# Fitting a helical minibinder to a DUF4242 surface

The target, a DUF4242 domain-containing protein from Pseudomonadota, presents a site where alanines and aromatic rings lie among charged side chains, many of them acidic. A binder must cover the nonpolar patches while leaving the polar groups with water or a suitable partner. The candidate is a 63-residue helical minibinder.

Target sequence: MNNYIVTHTFKSKEAKEAFAKAGEGISEEEQIQSMTGENAACQMSWETPGDSLTMFCYWKAKSPDDVNTMLADYNEFFEPHQFELTNEPIKFTA

Starting binder: SEEAYERTVDILNLEIQIRFVRRLLRQAERAFAGGDEGAAADIRKYRRMARRLRRELREVEAQ

This is the structural model for those sequences.
């Protein structure tokens, strides 16, 4: 498993708002389950405020293609995802 | 217009929810085929949710 910071870019403000609202009808556990698989699992997400069309996610995955496969059902709402390979995160909690 | 924007968001929201539910349904179906008897209830739940969401989408599209 590799670590990726992934930039997801919505195609429109409508898509961004619709995606954010769609999670309200599904439990947090179900949302996590839908983004967790054998080859890729979302670890953390950051939504953006205002007019920005981006969101950022930390994924553990075998490859970028495994993330793209995980998200293929949503392709019409996003521009192609941008991947940055990273090392393990360093957490500053103090 | 603000009404056109909100209608677009409502349609996209329902379409995205249907995709979420279909993914959960496929996962439940695989679990049931693999011997998880508890997945049968999830299959029924997600099939019902998908039917309701498709009906809601048709209603919004008819406005």
């Amino acid at each position: 498993m590799n670590n990726y910071i992934v930039t997801h870019t919505f195609k429109s403000k409508e898509a961004k708002e619709a995606f954010a609202k769609a999670g309200e009808g599904i439990s947090e556990e179900e949302q996590i389950q839908s983004m967790t698989g054998e080859n890729a699992a979302c670890q953390m997400s950051w939504e953006t405020p205002g007019d920005s069309l981006t969101m950022f996610c930390y994924w553990k995955a075998k490859s970028p293609d495994d993330v793209n496969t995980m998200l293929a059902d949503y392709n019409e709402f996003f521009e192609p995802h941008q991947f940055e390979l990273t090392n393990e995160p360093i957490k500053f909690t103090a | 217009s603000e009404e056109a924007y909100e209608r677009t968001v409502d349609i996209l929201n329902l379409e995205i929810q249907i995709r979420f539910v279909r993914r959960l349904l496929r996962q439940a179906e695989r679990a049931f085929a693999g011997g998880d008897e508890g997945a049968a209830a999830d299959i029924r739940k997600y099939r019902r949710m998908a039917r309701r969401l498709r009906r809601e989408l048709r209603e919004v599209e008819a406005q």

All structures are computed, and the effect of each substitution is inferred from prediction rather than measured. Each round modifies the parent sequence, the best design so far. Substitutions always belong to the binder, and target residues are marked as such.

## Round 1: Glu15Met and Arg23Phe

Glu15 lies near a like charge, target Glu76. Arg23 rests against target Ser34 and Met70 and hydrogen-bonds to the backbone of the former. The variant is predicted to bind far more weakly and is discarded.

Met15 meets target Phe77, while Phe23 keeps only nonbonded contact with target Ser34, and binder Gln27 loses a hydrogen bond to target Gln33. A rigid ring may fit this polar spot poorly, though the two effects cannot be separated.

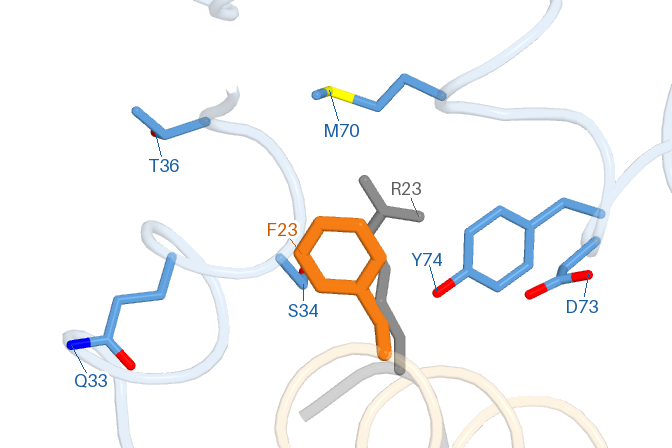
Arg23Phe beside target Ser34 and Met70, with the old side chain gray, the new one orange and target residues blue. Here and below, any dashes link polar atoms that lie close in one sampled model; the description keeps to bonds found in a majority of the models.

## Round 2: Gln17Phe and Tyr46Phe

Gln17 touches target Ala22, and Tyr46, on the second helix, hydrogen-bonds to target Glu30. Predicted binding is much weaker, so the parent stays.

The variant cannot be placed reliably on the target, leaving its contacts unknown. Removing the tyrosine hydroxyl, a partner for the carboxylate, is one plausible cause.

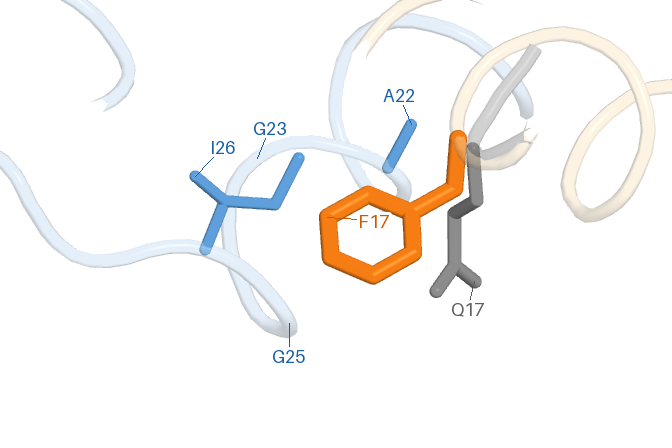
Gln17Phe near target Ala22 and Ile26, with the variant superimposed on the earlier pose.

## Round 3: Leu12Tyr and Arg19Lys

Leu12 contacts target Glu14, Ala15 and Phe77. Arg19 lies along target Asp73, Tyr74 and Phe77, bonding to the aspartate's backbone and forming a salt bridge with target Glu76. This pair is predicted to bind more tightly and becomes the parent sequence.

Tyr12 keeps the leucine's neighbors. Lys19 retains the backbone bond but gives up target Glu76 and Phe77, while binder Arg23 gains a salt bridge with target Asp73 and a bond to the target Met70 backbone. Either the broader ring or the rearranged polar network could be responsible.

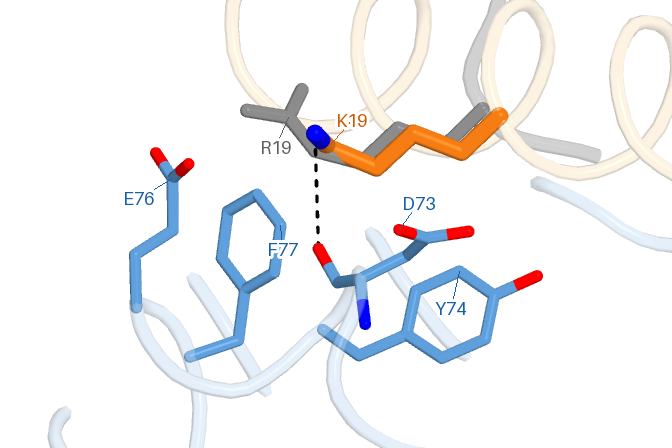
Arg19Lys among target Asp73, Tyr74, Glu76 and Phe77.

## Round 4: Tyr12Phe, Glu15Ile, Phe20Trp and Lys45Gln

Tyr12 covers target Glu14, Ala15 and Phe77, Glu15 neighbors target Glu76, and Lys45 pairs with target Glu30. Phe20 sits among target Phe19, Ala22, Ile26, Met35 and Tyr74. Far weaker binding is predicted, and the set is dropped.

The binder adopts a different pose. Phe12 moves toward target Phe19, Ile15 toward target Tyr74 and Trp20 toward target Glu30, while Gln45 has no lasting partner. The bulky indole and the lost salt bridge may both contribute.

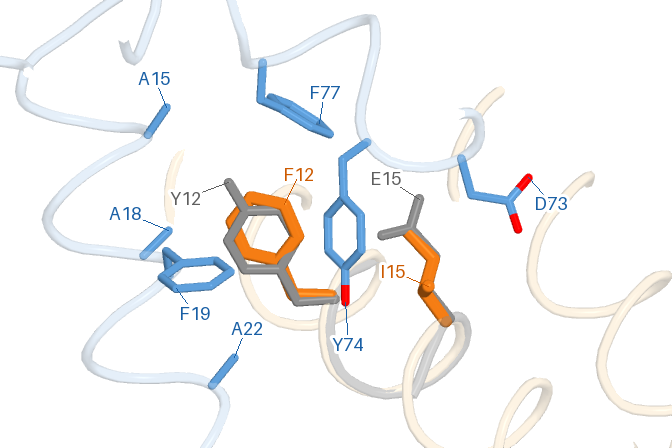
Tyr12Phe and Glu15Ile near target Phe19, Tyr74 and Phe77, with the old binder overlaid on the new pose.

## Round 5: Glu15Ser

Glu15 holds its negative charge close to target Glu76. With serine, predicted binding is essentially unchanged, and the parent is kept.

Ser15 only grazes target Phe77. The repulsion it removes is apparently cheap, perhaps because water screens it.

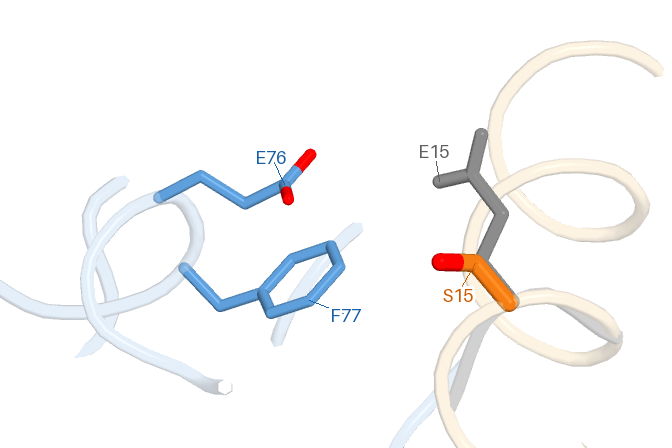
Glu15Ser beside target Glu76 and Phe77.

## Round 6: Tyr5Trp

Tyr5 lies across target Lys13, Glu14 and Glu17, hydrogen-bonding to the last. The variant is expected to bind much more weakly, so tyrosine remains.

Trp5 still touches both glutamates but loses the lysine contact and the hydrogen bond. This suggests that aromatic surface alone is insufficient, and that the hydroxyl's placement matters.

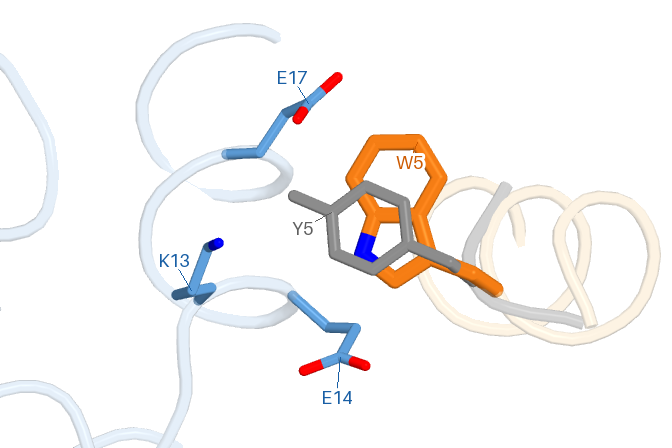
Tyr5Trp against target Lys13, Glu14 and Glu17.

## Round 7: Thr8Ala

Thr8 leans on target Glu14. The substitution weakens predicted binding and is not retained.

Ala8 touches the same residue, so the contacts offer no clear explanation. The smaller side chain may simply cover it less well.

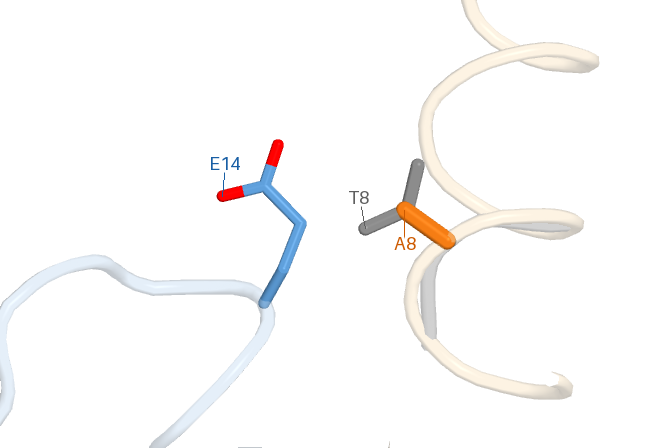
Thr8Ala next to target Glu14.

## Round 8: Gln27Lys

Gln27 hydrogen-bonds to the backbone and side chain of target Gln33. The variant is predicted to bind about as well as the parent, which stays.

Lys27 bonds to the backbones of target Gln33 and Thr36, apparently an even trade for a flexible donor.

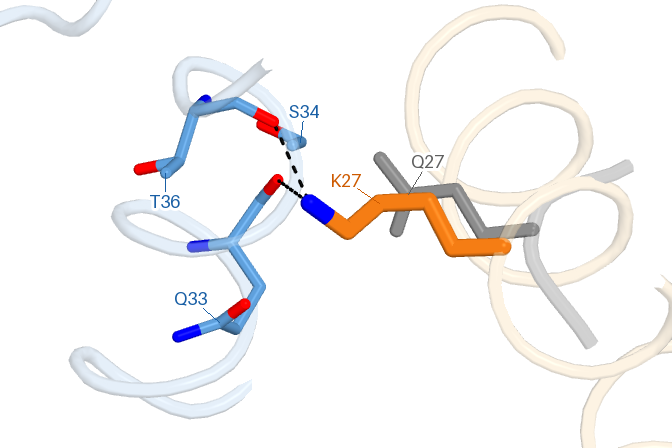
Gln27Lys near target Gln33, Ser34 and Thr36.

## Round 9: Thr8His, Tyr12Asn, Lys19Leu and Tyr46Lys

Thr8 and Tyr12 share target Glu14, with the ring also reaching target Ala15 and Phe77. Lys19 bonds to the target Asp73 backbone, and Tyr46 to target Glu30. The combination is predicted to bind far more weakly and is set aside.

His8 hydrogen-bonds to target Glu14 and Lys46 forms a salt bridge with target Glu30. However, Asn12 keeps only target Phe77, Leu19 cannot make the backbone bond, and binder Arg23 loses its salt bridge. The new polar pairs probably fail to repay these losses.

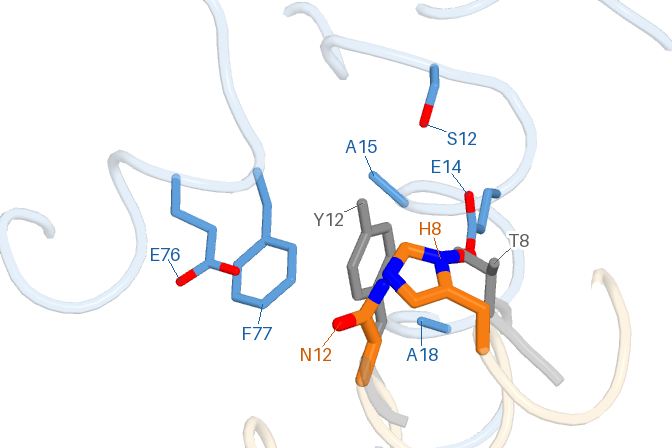
Tyr12Asn and Thr8His near target Glu14, Ala15 and Phe77.

## Round 10: Tyr12Leu, Phe20Met, Arg23Thr and Arg30Ala

Tyr12 spans target Glu14, Ala15 and Phe77, and Phe20 occupies the nonpolar patch around target Ile26. Arg23 engages target Ser34, Met70 and Asp73, whereas Arg30 has no regular partner. Predicted binding hardly moves, leaving the parent in place.

Leu12 retains target Glu14 and Phe77, Met20 target Ala22 and Ile26, and Thr23 target Ser34, while Ala30 remains unengaged. Binder Asn13 gains bonds to the backbones of target Ala18 and Lys21, possibly compensating. Neither ring nor Arg23 appears indispensable.

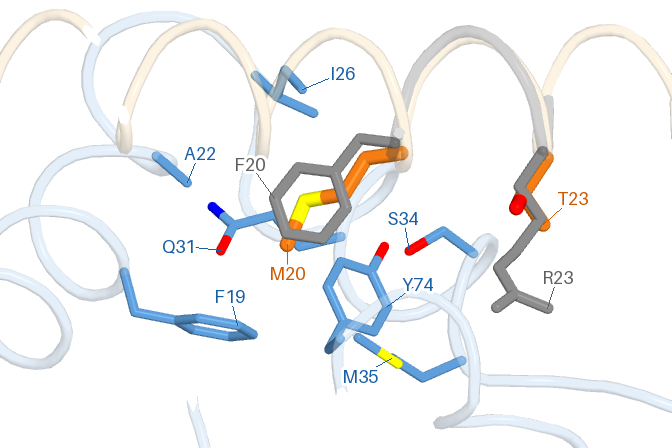
Phe20Met and Arg23Thr near target Ala22, Ile26 and Ser34.

## Round 11: Glu15Gln, Gln17Glu, Arg23Lys and Met49Lys

Glu15 neighbors target Glu76, Gln17 meets target Ala22, and Met49 brushes target Gly25 and Ile26. Arg23 bonds to the backbones of target Ser34 and Met70 and pairs with target Asp73. The variant is predicted to bind much like the parent and is not adopted.

Lys23 preserves the backbone bonds without the salt bridge, binder Glu17 keeps the glutamine's contact, and Gln15 and Lys49 stay marginal. These positions seem tolerant of changes in charge.

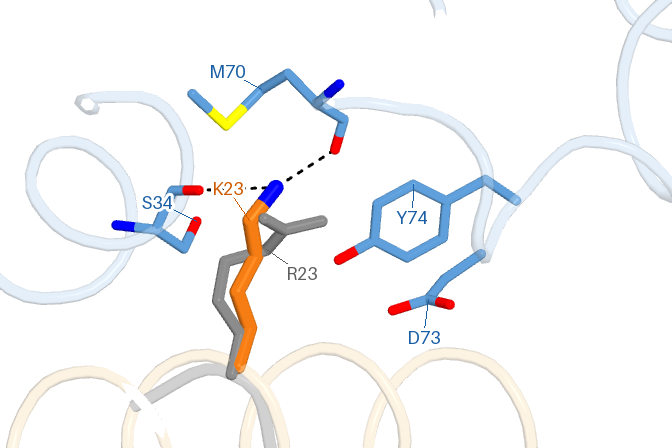
Arg23Lys among target Ser34, Met70 and Asp73.

## Round 12: Asn13Ser

Asn13 rests on target Ala18. Tighter binding is predicted, and this variant becomes the parent sequence.

Ser13 adds contact with target Lys21 and a hydrogen bond to the target Ala22 backbone. Binder Asp10 gains a salt bridge with that lysine, although Phe20 leaves target Ala22. A short hydroxyl-bearing side chain probably nestles better against this alanine-rich helix.

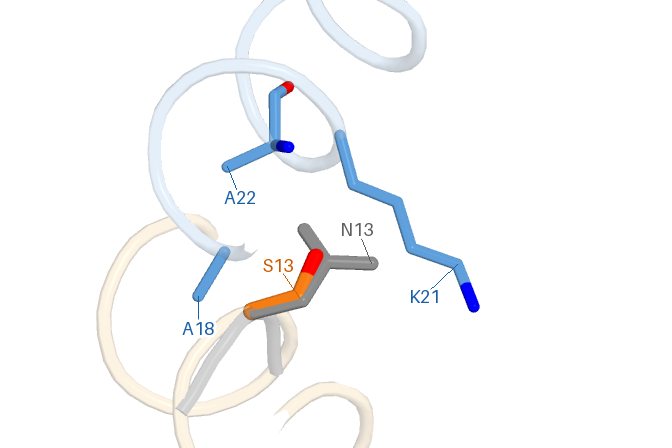
Asn13Ser beside target Ala18, Lys21 and Ala22.

## Round 13: Lys19Ser, Phe20Lys, Leu24Glu and Gln27Arg

Lys19 bonds to the target Asp73 backbone, Phe20 contacts target Ile26 and Tyr74, Leu24 covers target Glu30 and Gln33, and Gln27 bonds to that glutamine. The variant is predicted to bind more weakly and goes no further.

Ser19 loses the backbone bond, Lys20 keeps only target Ile26, and Glu24 only target Gln33. Arg27 bonds to the backbones of target Gln33 and Thr36. Putting charges in place of nonpolar packing is a likely cost.

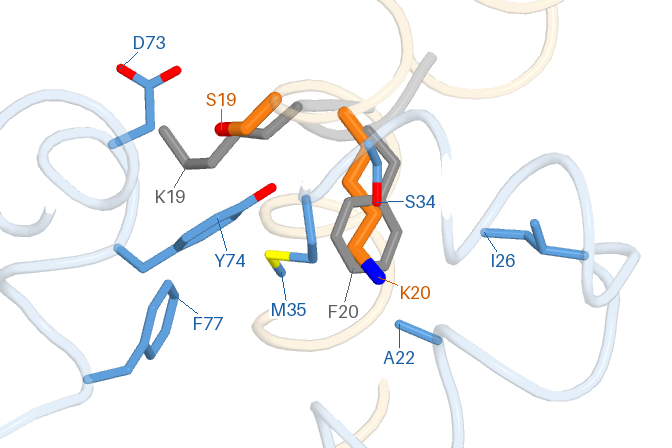
Phe20Lys and Lys19Ser near target Ile26, Asp73 and Tyr74.

## Round 14: Tyr5Glu, Gln17Glu, Gln27Arg and Tyr46Ile

Tyr5 and Tyr46 hydrogen-bond to target Glu17 and Glu30, respectively. Gln17 touches target Ala22, and Gln27 bonds to target Gln33. Predicted binding weakens, and the parent stands.

Glu5 pairs with target Lys13 but approaches the like charge of target Glu14. Ile46 disengages, and binder Lys45 loses its salt bridge. Binder Glu17 shifts to target Ile26, and Arg27 again bonds to the backbone. The missing tyrosines are the likeliest explanation.

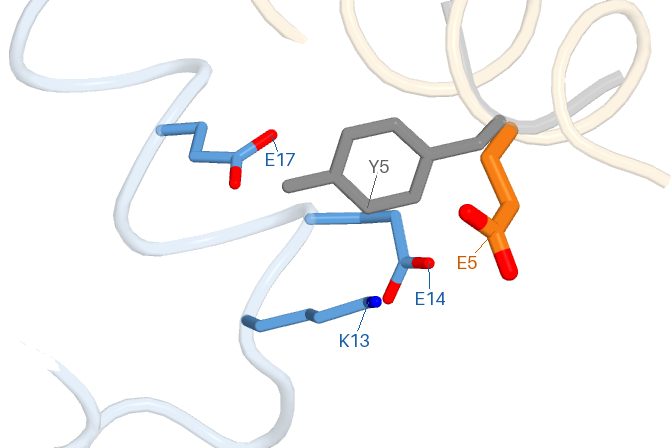
Tyr5Glu facing target Lys13, Glu14 and Glu17.

## Round 15: Glu15Gln

Glu15 still sits near target Glu76. The amide makes no appreciable difference to predicted binding and is not kept.

Gln15 only skims target Glu76 and Phe77, again suggesting that this repulsion matters little.

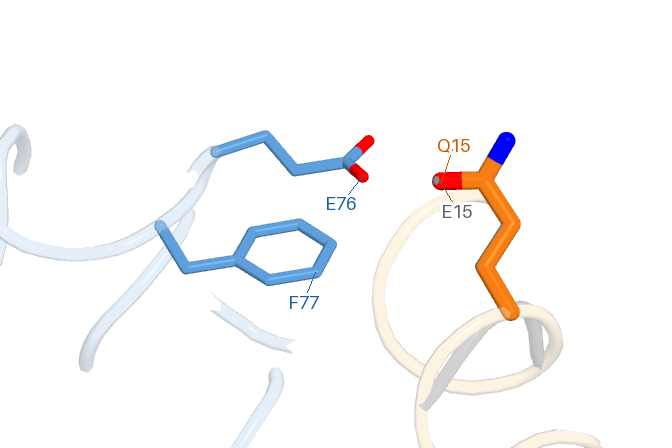
Glu15Gln beside target Glu76 and Phe77.

## Round 16: Glu15Val and Gln17Phe

Glu15 neighbors target Glu76, and Gln17 rests on target Ala22. The pair is expected to bind about as tightly as the parent, which is retained.

Val15 meets target Phe77, and Phe17 spreads over target Ala22, Gly25 and Ile26. Ser13 and Lys19 lose their backbone bonds, perhaps offsetting the added packing. Tolerance of Phe17 here points toward Tyr46Phe in round 2, although the parent differs.

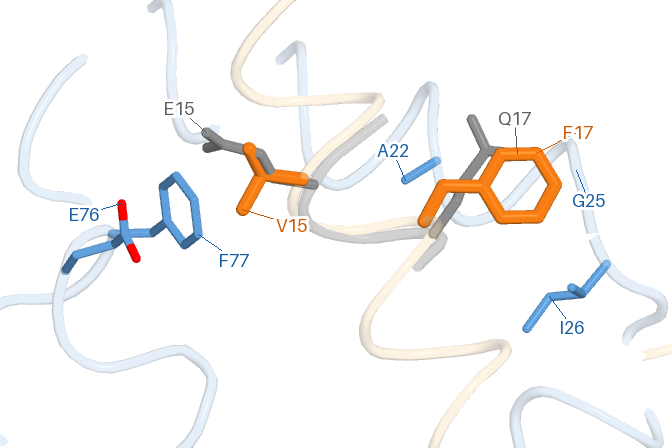
Gln17Phe and Glu15Val near target Ala22, Ile26 and Phe77.

## Round 17: Gly38Ala

Gly38, in the second helix, makes no persistent target contact. Predicted binding stays level, and glycine remains.

Ala38 is likewise unengaged. Alanine generally favors helices, but no benefit shows here.

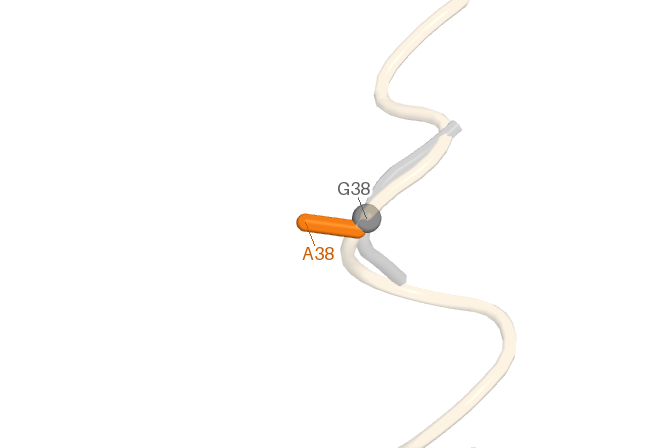
Gly38Ala, with no target residue close enough to draw.

## Round 18: Glu6Gln, Phe20Met, Arg22Glu and Arg23Thr

Glu6 and Arg22 lack stable target partners. Phe20 touches target Ile26 and Tyr74, and Arg23 bonds to the backbones of target Ser34 and Met70. The variant is predicted to bind more tightly and replaces the parent.

Met20 keeps target Ile26, Thr23 keeps target Ser34, Gln6 grazes target Glu17 and Lys21, and Glu22 stays unengaged. Binder Gln17, Leu24 and Gln27 newly reach target Ile26, Ser34 and the Thr36 backbone, respectively. Slimmer side chains may let the helix settle, but Met20 and Thr23 brought no net gain in round 10, so the credit remains shared.

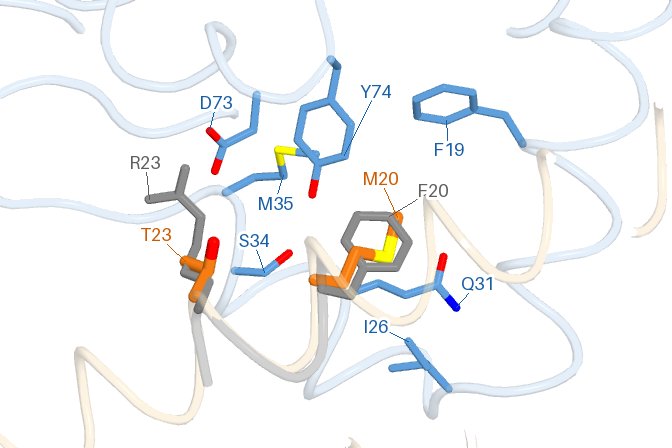
Phe20Met and Arg23Thr near target Ile26, Ser34 and Tyr74.

## The resulting design

The round 18 design is the best overall, carrying Glu6Gln, Leu12Tyr, Asn13Ser, Arg19Lys, Phe20Met, Arg22Glu and Arg23Thr. Its interface is modelled with confidence, and it is predicted to bind far more tightly than the starting binder.

Final binder: SEEAYQRTVDIYSLEIQIKMVETLLRQAERAFAGGDEGAAADIRKYRRMARRLRRELREVEAQ

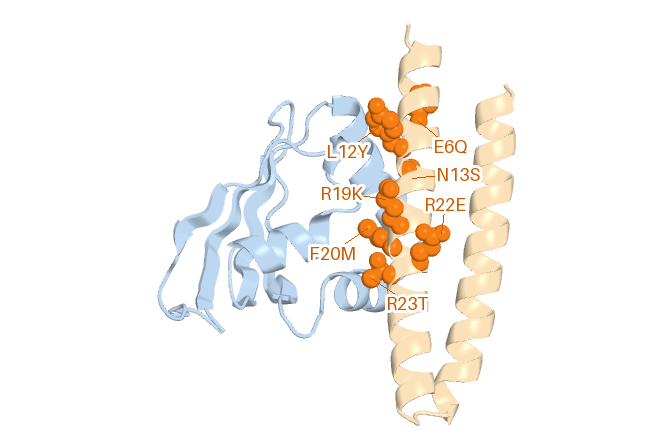
The final complex, with the target pale blue, the binder pale orange and side chains that differ from the start as orange spheres.

## What this target asks of a binder

The predictions favor a long helix with nonpolar packing in the middle and hydrogen bonds toward its ends. Single substitutions give the clearest support to binder Tyr5 against target Glu17, Thr8 against target Glu14, and a small Ser13 beside target Ala18 and Ala22.

Along the center, the favored binder has tyrosine or leucine at 12 by target Phe77, methionine or phenylalanine at 20 by target Ile26, and the untested Val9 and Ile16 over target Ala18. Lys19 and Arg26 meet target Asp73, Thr23 and Leu24 meet target Ser34, and a donor at 27 reaches the target Gln33 backbone. Lys45 and Tyr46 engage target Glu30, and every variant replacing either is predicted to bind more weakly, though always with other changes present.

Binder positions 15 and 17 appear permissive. The predictions argue against tryptophan at 5 and alanine at 8 and, less conclusively, against asparagine at 12, tryptophan or lysine at 20, phenylalanine at 23, and residues at 19 that lose the backbone bond.